# Substitutions in a nanobody against a DUF3227 protein

The target was a DUF3227 domain-containing protein from unclassified Candidatus Bathyarchaeota.

Target sequence: MSEKQTNQKKKLGDASLNEAKKKFNELLVESILEGLDFGEVVLRFLELKSQVKRDSIAEKPELFVEKLEDLLGVWMADIFEERILRILCGKLGIEYSVIDALTFSNAVKKSLKEYLKTCQNGT

Starting nanobody, numbered sequentially along its chain: EVQLVESGGGLVQPGGSLRLSCAASGFTISDYKVSWVRQAPGKGLEWIGRITSGGSAIYNPSLKSLVTISRDNSKNTLYLQMNSLRAEDTATYYCARGSISTLSRGNPRNIWGQGTTVTVSS

Predicted structure:
Amino acid sequence: MSEKQTNQKKKLGDASLNEAKKKFNELLVESILEGLDFGEVVLRFLELKSQVKRDSIAEKPELFVEKLEDLLGVWMADIFEERILRILCGKLGIEYSVIDALTFSNAVKKSLKEYLKTCQNGT
Amino acid sequence: EVQLVESGGGLVQPGGSLRLSCAASGFTISDYKVSWVRQAPGKGLEWIGRITSGGSAIYNPSLKSLVTISRDNSKNTLYLQMNSLRAEDTATYYCARGSISTLSRGNPRNIWGQGTTVTVSS
Repeated sequence: MSEKQTNQKKKLGDASLNEAKKKFNELLVESILEGLDFGEVVLRFLELKSQVKRDSIAEKPELFVEKLEDLLGVWMADIFEERILRILCGKLGIEYSVIDALTFSNAVKKSLKEYLKTCQNGT
Repeated sequence: EVQLVESGGGLVQPGGSLRLSCAASGFTISDYKVSWVRQAPGKGLEWIGRITSGGSAIYNPSLKSLVTISRDNSKNTLYLQMNSLRAEDTATYYCARGSISTLSRGNPRNIWGQGTTVTVSS
């Protein structure tokens, strides 16, 4: 068991971590598209008129929520946020009740942490 | 230990005002969905509203003009301002942590305060 082998595992682990974060963001985008009425239109509008970047929504979920509220109003945004999170939970295999009490942004962050744990454990 | 404690209830005359407080402990109130809910004697639960993460309030449309919800993050406390109170506003007022859809007893992980009673009577 050499220190060189441990360092190689860490570097491979970092590349795997980045790939897992990318996959998580893809699942989140799928959940957004499925949860929103006219989801592709809404996302394209947010990309064009706001600094929301589809490939990094999971890194800045607060920005997504802010711009969604600006576009749809707080009432409709809240309804769609719940839909999005329910779909995301289904894709991740977790119960919505585990994250339902969190704000959208914190629910996304918690879901990411749970997803990354499963990836580290050898999936 | 996660806890919600309501206060500020009491007896008030019609036309009066009250400000209720909901103090959170064991968690940061702005990280969670915390709502005001009330239950009039002999009636079901009625959702009043909550604060979004951005600090805006969402209200039950039937109560929108009657109440104002605010939050003081430095005191970890949610407030309900009620004005022009009528006898029909007599209820136990709760704060509760959870989504609207799960506060209807769908999630045992929801946190409820013990409630504060408001009685509007001449």

All the structures and binding effects here were computed rather than measured, and they may be mistaken.

1. The starting nanobody was the first template, the design on which substitutions were made, and it received S101F+R109N in CDR3. S101 had hydrogen-bonded to target E82 and R86, while R109 had only grazed target S97. Judged against the template, the pair conferred greatly diminished predicted binding. F101 rested against target E82 without the hydrogen bonds, and N109 stayed marginal. A phenyl ring probably suited this charged patch poorly, although neither substitution was tested alone.

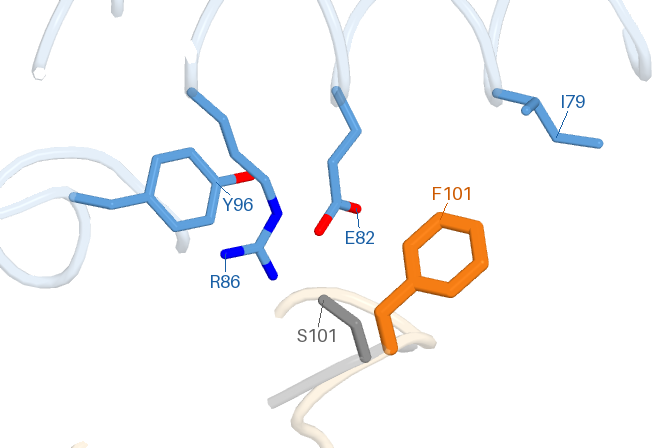
S101F beside target I79, E82, R86 and Y96, with the old side chain gray, the new one orange and target residues blue. Dashes in these pictures mark polar contacts in a single prediction; the discussion ignores those that don't recur across predictions.

2. Y32I+S56V changed CDR1 and CDR2 together. Y32 had lain against A101 and L102 in a target loop, and S56 had brushed target V74. Predicted engagement of the target waned sharply. The variant could not be placed reliably on the target, so there were no new contacts to explain the loss.

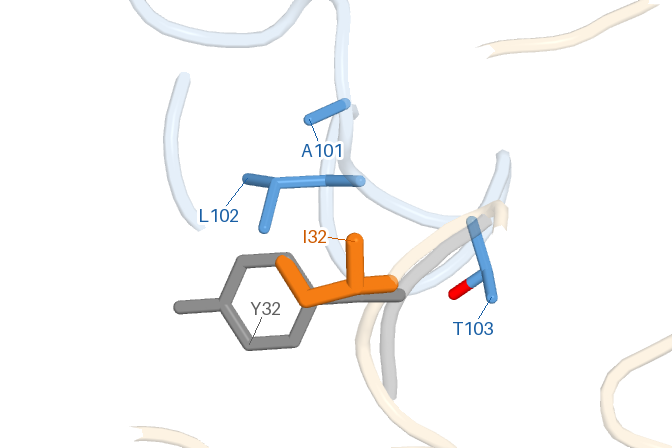
Y32I with target A101, L102 and T103.

3. Next came Y32I alone, replacing the ring that had covered target A101 and L102. According to the prediction, this made the binder worse at holding the target. I32 reached target A101 but no longer L102. Binder R97 also met target A101, and binder S101 lost its bond to target R86. Isoleucine was probably too small to span the loop, and the steeper fall in variant 2 suggested that S56V had added a cost there.

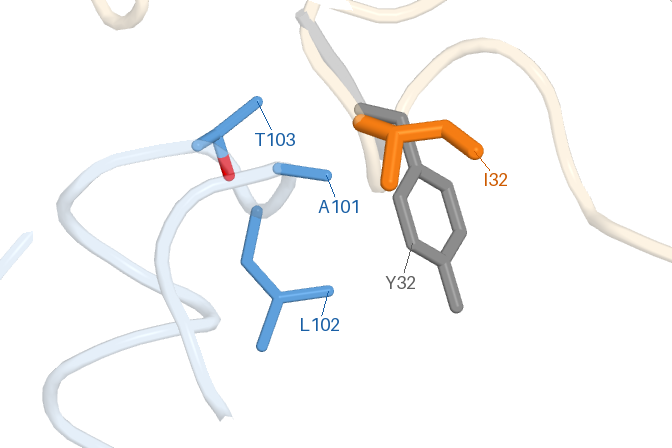
Y32I as a single substitution, near target A101, L102 and T103.

4. D31T+Y32F+R50G altered D31, which had hydrogen-bonded to target T103 and N106, the Y32 ring on target A101 and L102, and CDR2's R50, which had formed a salt bridge with target D78. The expected effect on affinity was detrimental. F32 preserved the packing, and T31 kept the backbone bond to target T103 but merely touched N106. The bridge to target D78 vanished, along with some contacts elsewhere, while binder R109 paired with target D100. Losing R50 was a plausible cause, though not an isolated one.

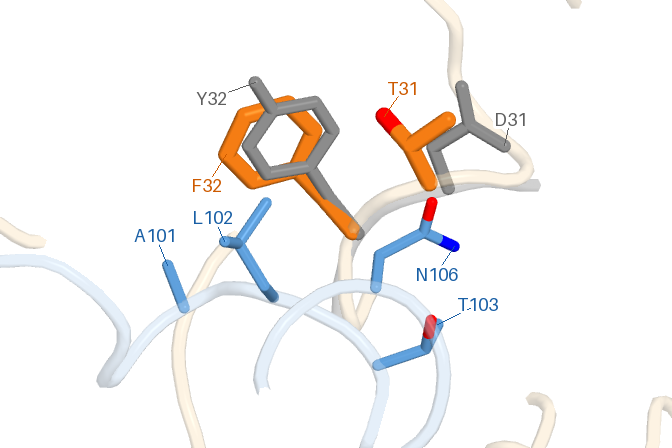
D31T+Y32F beside target A101, L102, T103 and N106.

5. I58L+S99P spanned CDR2 and CDR3. I58 had sat against target V74, W75 and D78, while S99 had skimmed target E82, Y96 and D100. Relative to the template, the pair conferred improved binding in the prediction and was carried forward. L58 kept the same partners, and P99 settled onto target D100 and A101. Binder S53 gained a bond to the backbone of target S105, and binder S56 reached target E69 and V74, although binder S101 lost its hydrogen bonds. A closer seating of CDR2 may have outweighed that loss.

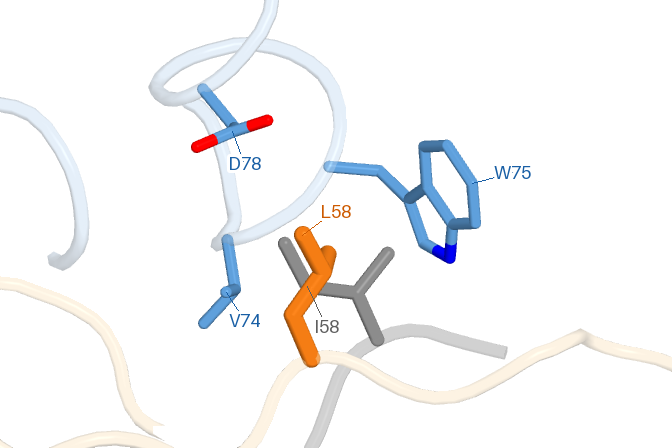
I58L against target V74, W75 and D78.

6. In D31Q+R50E+G54R, the outgoing D31 had bonded to target T103 and N106, R50 had paired with target D78, and G54 had hardly met target V65, E66 and E69. Modelled engagement waned. R54 formed salt bridges with target E66, E69 and D70, but E50 put a negative charge beside target D78, and Q31 lost the hydrogen bond to target N106. Binder K33 and S53 also lost bonds to the target backbone. Repulsion at D78 may have cost more than the new bridges returned.

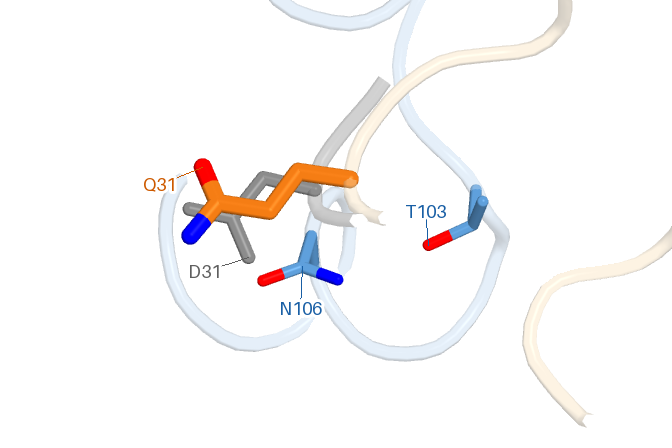
D31Q with target T103 and N106.

7. K33S+S53H+P99W involved every CDR. K33 had gripped target D100, A101 and L102 through hydrogen bonds and packing. S53 had touched target V65 and bonded to T103, F104 and S105, and P99 had rested on target D100 and A101. The prediction made this binder far worse at holding the target, and no dependable binding arrangement emerged. Lost hydrogen bonds and crowding by the larger rings were both possible reasons.

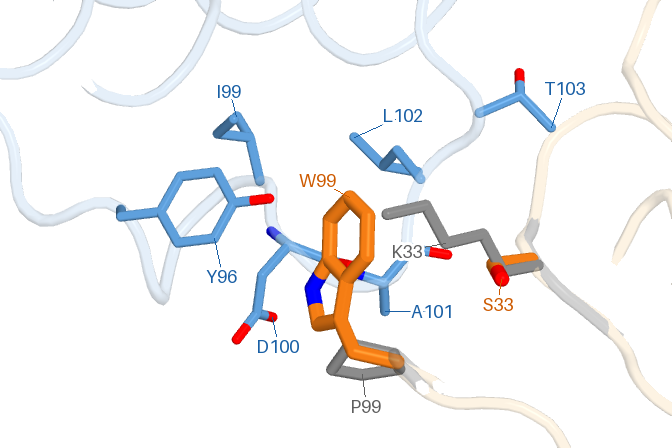
K33S+P99W laid onto the template's pose, with target Y96, I99, D100, A101, L102 and T103.

8. S56R replaced a CDR2 serine that had hydrogen-bonded to target E69 and touched V74. The expected effect on affinity was beneficial, and this variant became the template. R56 stayed against target V74 and formed salt bridges with target E69 and D70. Arginine seemed to suit both features of this helical surface, offering a long aliphatic stem to the valine and a positive tip to the acids.

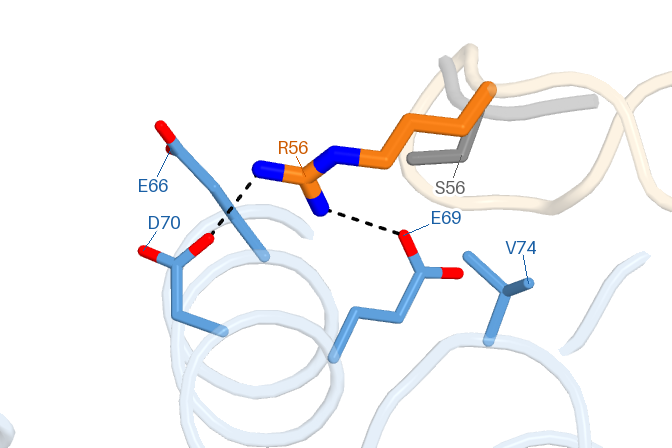
S56R among target E66, E69, D70 and V74.

9. Y59F removed the hydroxyl from a CDR2 tyrosine that had only glanced off target W75. Compared with the template, it conferred essentially no change in predicted binding and was not kept. The backbone of F59 hydrogen-bonded to target W75, with no evident benefit. The hydroxyl appeared to be dispensable.

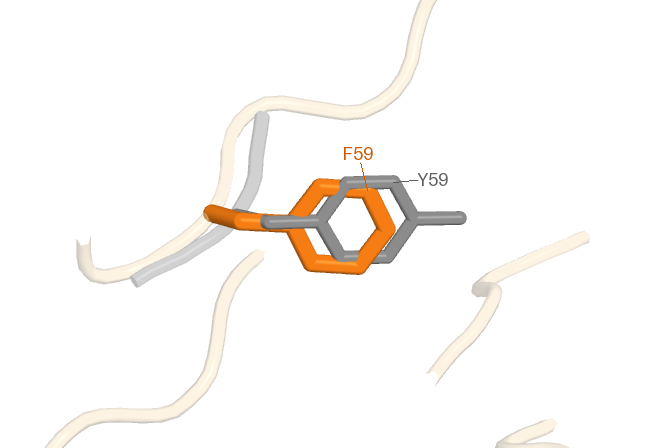
Y59F, with no target residue near enough to be drawn.

10. R56F+L58N replaced the arginine on target E69, D70 and V74 and the leucine on target V74, W75 and D78. Computed engagement fell steeply. F56 found no stable partner, and N58 touched only target V74. Binder K33 lost its bond to target D100, and framework P61 left target W75. The likely problem was the combined removal of positive charge from an acidic patch and of nonpolar surface from a hydrophobic one.

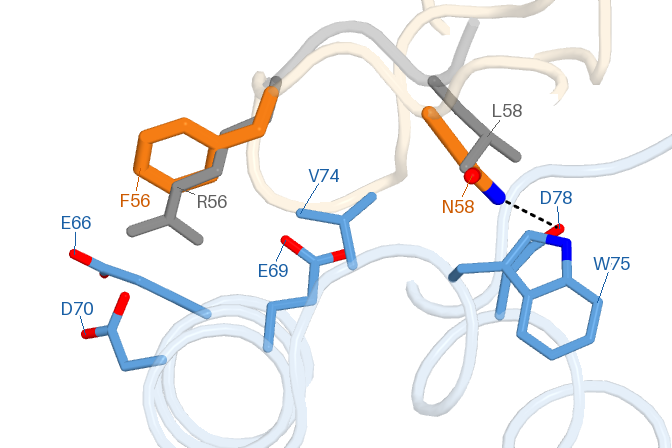
R56F+L58N with target E66, E69, D70, V74, W75 and D78.

11. Y32R+R50T+G54I exchanged the ring on target A101 and L102, the arginine paired with target D78, and a glycine at the fringe of target V65 and E69. The binder was predicted to be much worse at holding the target. Its position was too uncertain for contacts to be read, but the result echoed earlier losses in variants lacking the ring at binder position 32 or the arginine at 50.

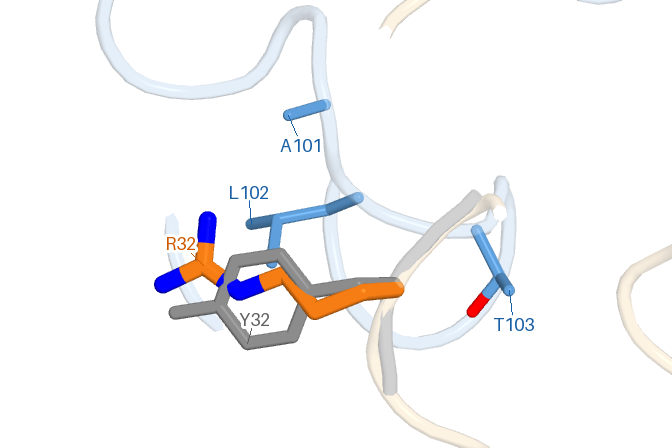
Y32R near target A101, L102 and T103.

12. In D31I+Y32S+R56T, D31 had contacted target T103 and N106, Y32 target A101 and L102, and R56 target E69, D70 and V74. The predicted effect on affinity was strongly detrimental. I31 kept the backbone bond and added packing on target L102, but S32 scarcely reached the loop, T56 had no lasting contact, and binder K33 lost its bond to target D100. New contacts from binder R97 and S101 apparently could not make up for the shortened side chains.

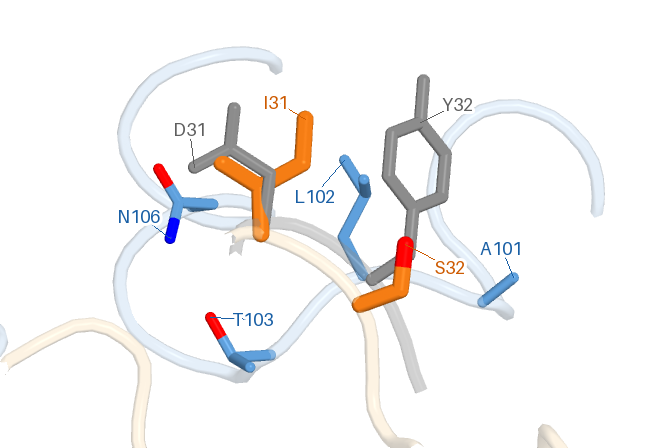
D31I+Y32S beside target A101, L102, T103 and N106.

13. K33F+S53Y+A57G replaced the lysine running along target D100 to L102, the serine touching target V65 and bonding to the S105 backbone, and an alanine just within reach of target V74. Against the template, it conferred greatly diminished binding in the model, with no trustworthy placement of the nanobody. As in variant 7, binder positions 33 and 53 had changed together, so I can only suggest that one or both needed the original size and hydrogen-bonding group.

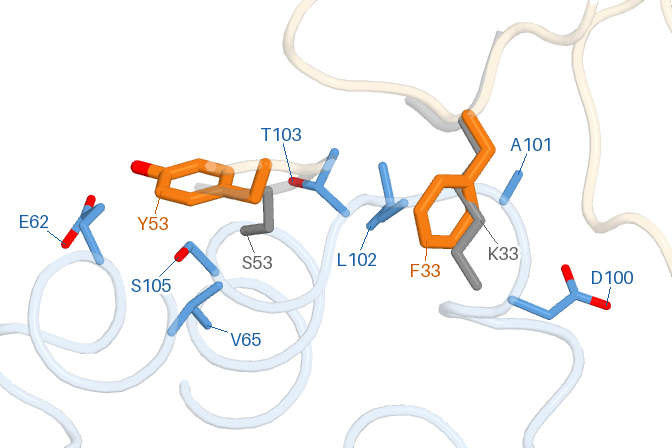
K33F+S53Y with target E62, V65, D100 to T103, and S105.

14. I100M+S101E+G106D changed CDR3 residues that had no persistent target contact in the template. Predicted engagement intensified, and all three substitutions entered the template. M100 and D106 still had no steady partners, E101 sat near the like-charged target E82, and binder P61 lost its contact with target W75. These contacts did not explain the gain.

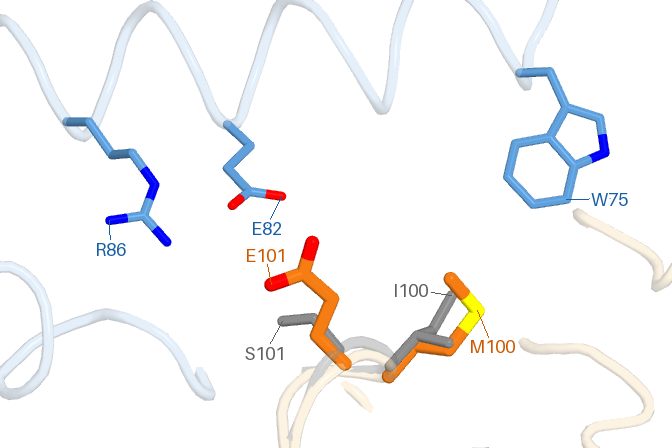
I100M+S101E with target W75, E82 and R86.

15. G54K+R56H returned to CDR2. G54 had grazed target V65 and E69, while R56 had bonded to the backbone of target E66, bridged to E69 and D70, and leaned on V74. According to the prediction, the binder became far worse at holding the target. K54 simply rested on target E66 and H56 on target V74, and binder K33 and S53 both lost contacts. Histidine, shorter and mostly neutral, probably could not stand in for arginine, and the nearby lysine did not restore the salt bridges.

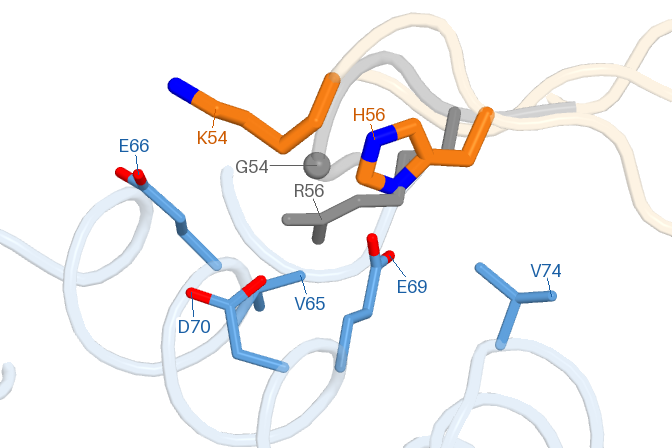
G54K+R56H among target V65, E66, E69, D70 and V74.

16. S30Y+Y32G+R56Y altered a CDR1 serine at the edge of target T103 and N106, the ring on target A101 and L102, and the arginine on target E66, E69, D70 and V74. The expected effect on affinity was severely detrimental. Y30 and G32 made only faint contact, and binder D31 and K33 lost hydrogen bonds. Y56 lay on target E69 and V74 and hydrogen-bonded to D70, which presumably fell short of replacing both the salt bridges and the missing loop packing.

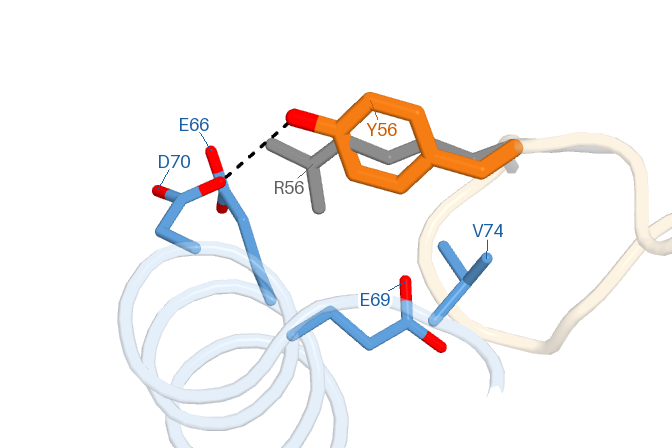
R56Y with target E66, E69, D70 and V74.

17. E101D shortened the CDR3 acid that had sat near target E82. Judged against the template, it conferred no appreciable change in predicted binding, so E101 stayed. D101 remained close to the same negative charge, suggesting that the length of the acid mattered little.

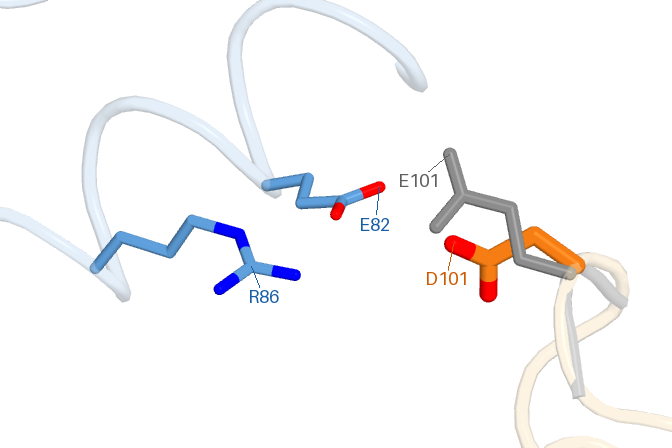
E101D beside target E82 and R86.

18. P99S restored the original serine where proline had rested on target D100 and A101. Modelled engagement persisted about unchanged, and the template kept P99. S99 touched only target D100, while binder T52 picked up target V74. Proline thus seemed dispensable here, hinting that I58L had mattered more in variant 5, although the surrounding sequence had since changed.

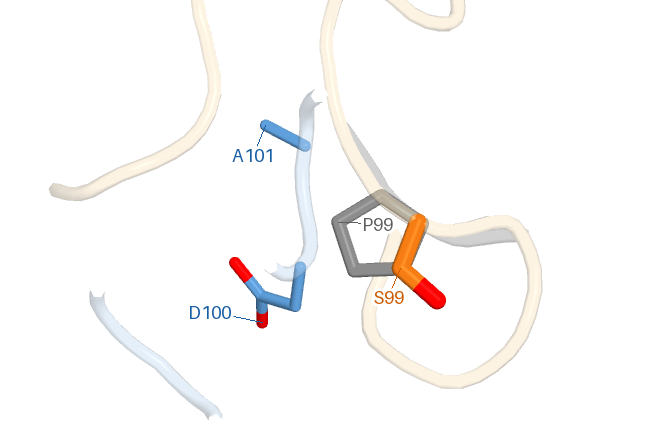
P99S with target D100 and A101.

The best design overall was variant 14, which carried S56R+I58L+S99P+I100M+S101E+G106D. It was predicted to bind far better than the starting nanobody, with a confidently modelled interface.

Final sequence: EVQLVESGGGLVQPGGSLRLSCAASGFTISDYKVSWVRQAPGKGLEWIGRITSGGRALYNPSLKSLVTISRDNSKNTLYLQMNSLRAEDTATYYCARGPMETLSRDNPRNIWGQGTTVTVSS

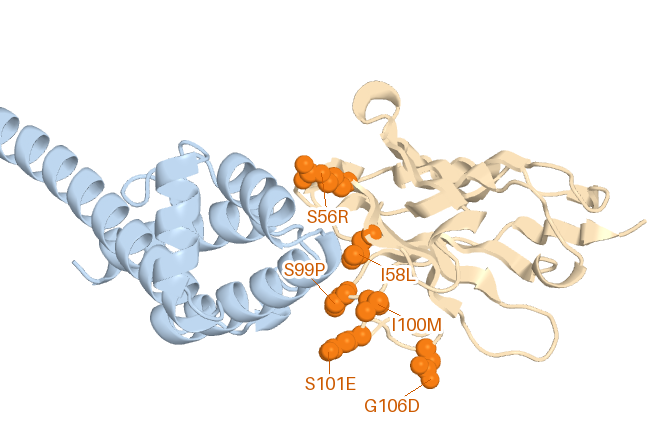
The whole final complex, with the target pale blue, the binder pale orange and side chains that differ from the start as orange spheres.

So what did this target want from a binder? Along its helical face, the predictions favored positive charge beside hydrophobic packing. The clearest case was binder R56, reaching target E69 and D70 while lying on V74. Binder R50 paired with target D78, and binder L58 and framework W47 covered target W75.

Along the target stretch from D100 to N106, the predictions favored backbone pairing through binder positions 31 and 33, an aromatic ring at 32, lysine at 33 and a small hydrogen-bonding serine at 53. CDR3 accepted proline or serine at 99 and either acid at 101.

The predictions argued against shrinking binder residue 32, replacing the arginines at 50 and 56, making 58 polar, or putting bulky residues at 53, 54 and 99 or a phenyl ring at 101. Apart from the loss of the ring at 32, those warnings came from combined substitutions, so each was less certain on its own.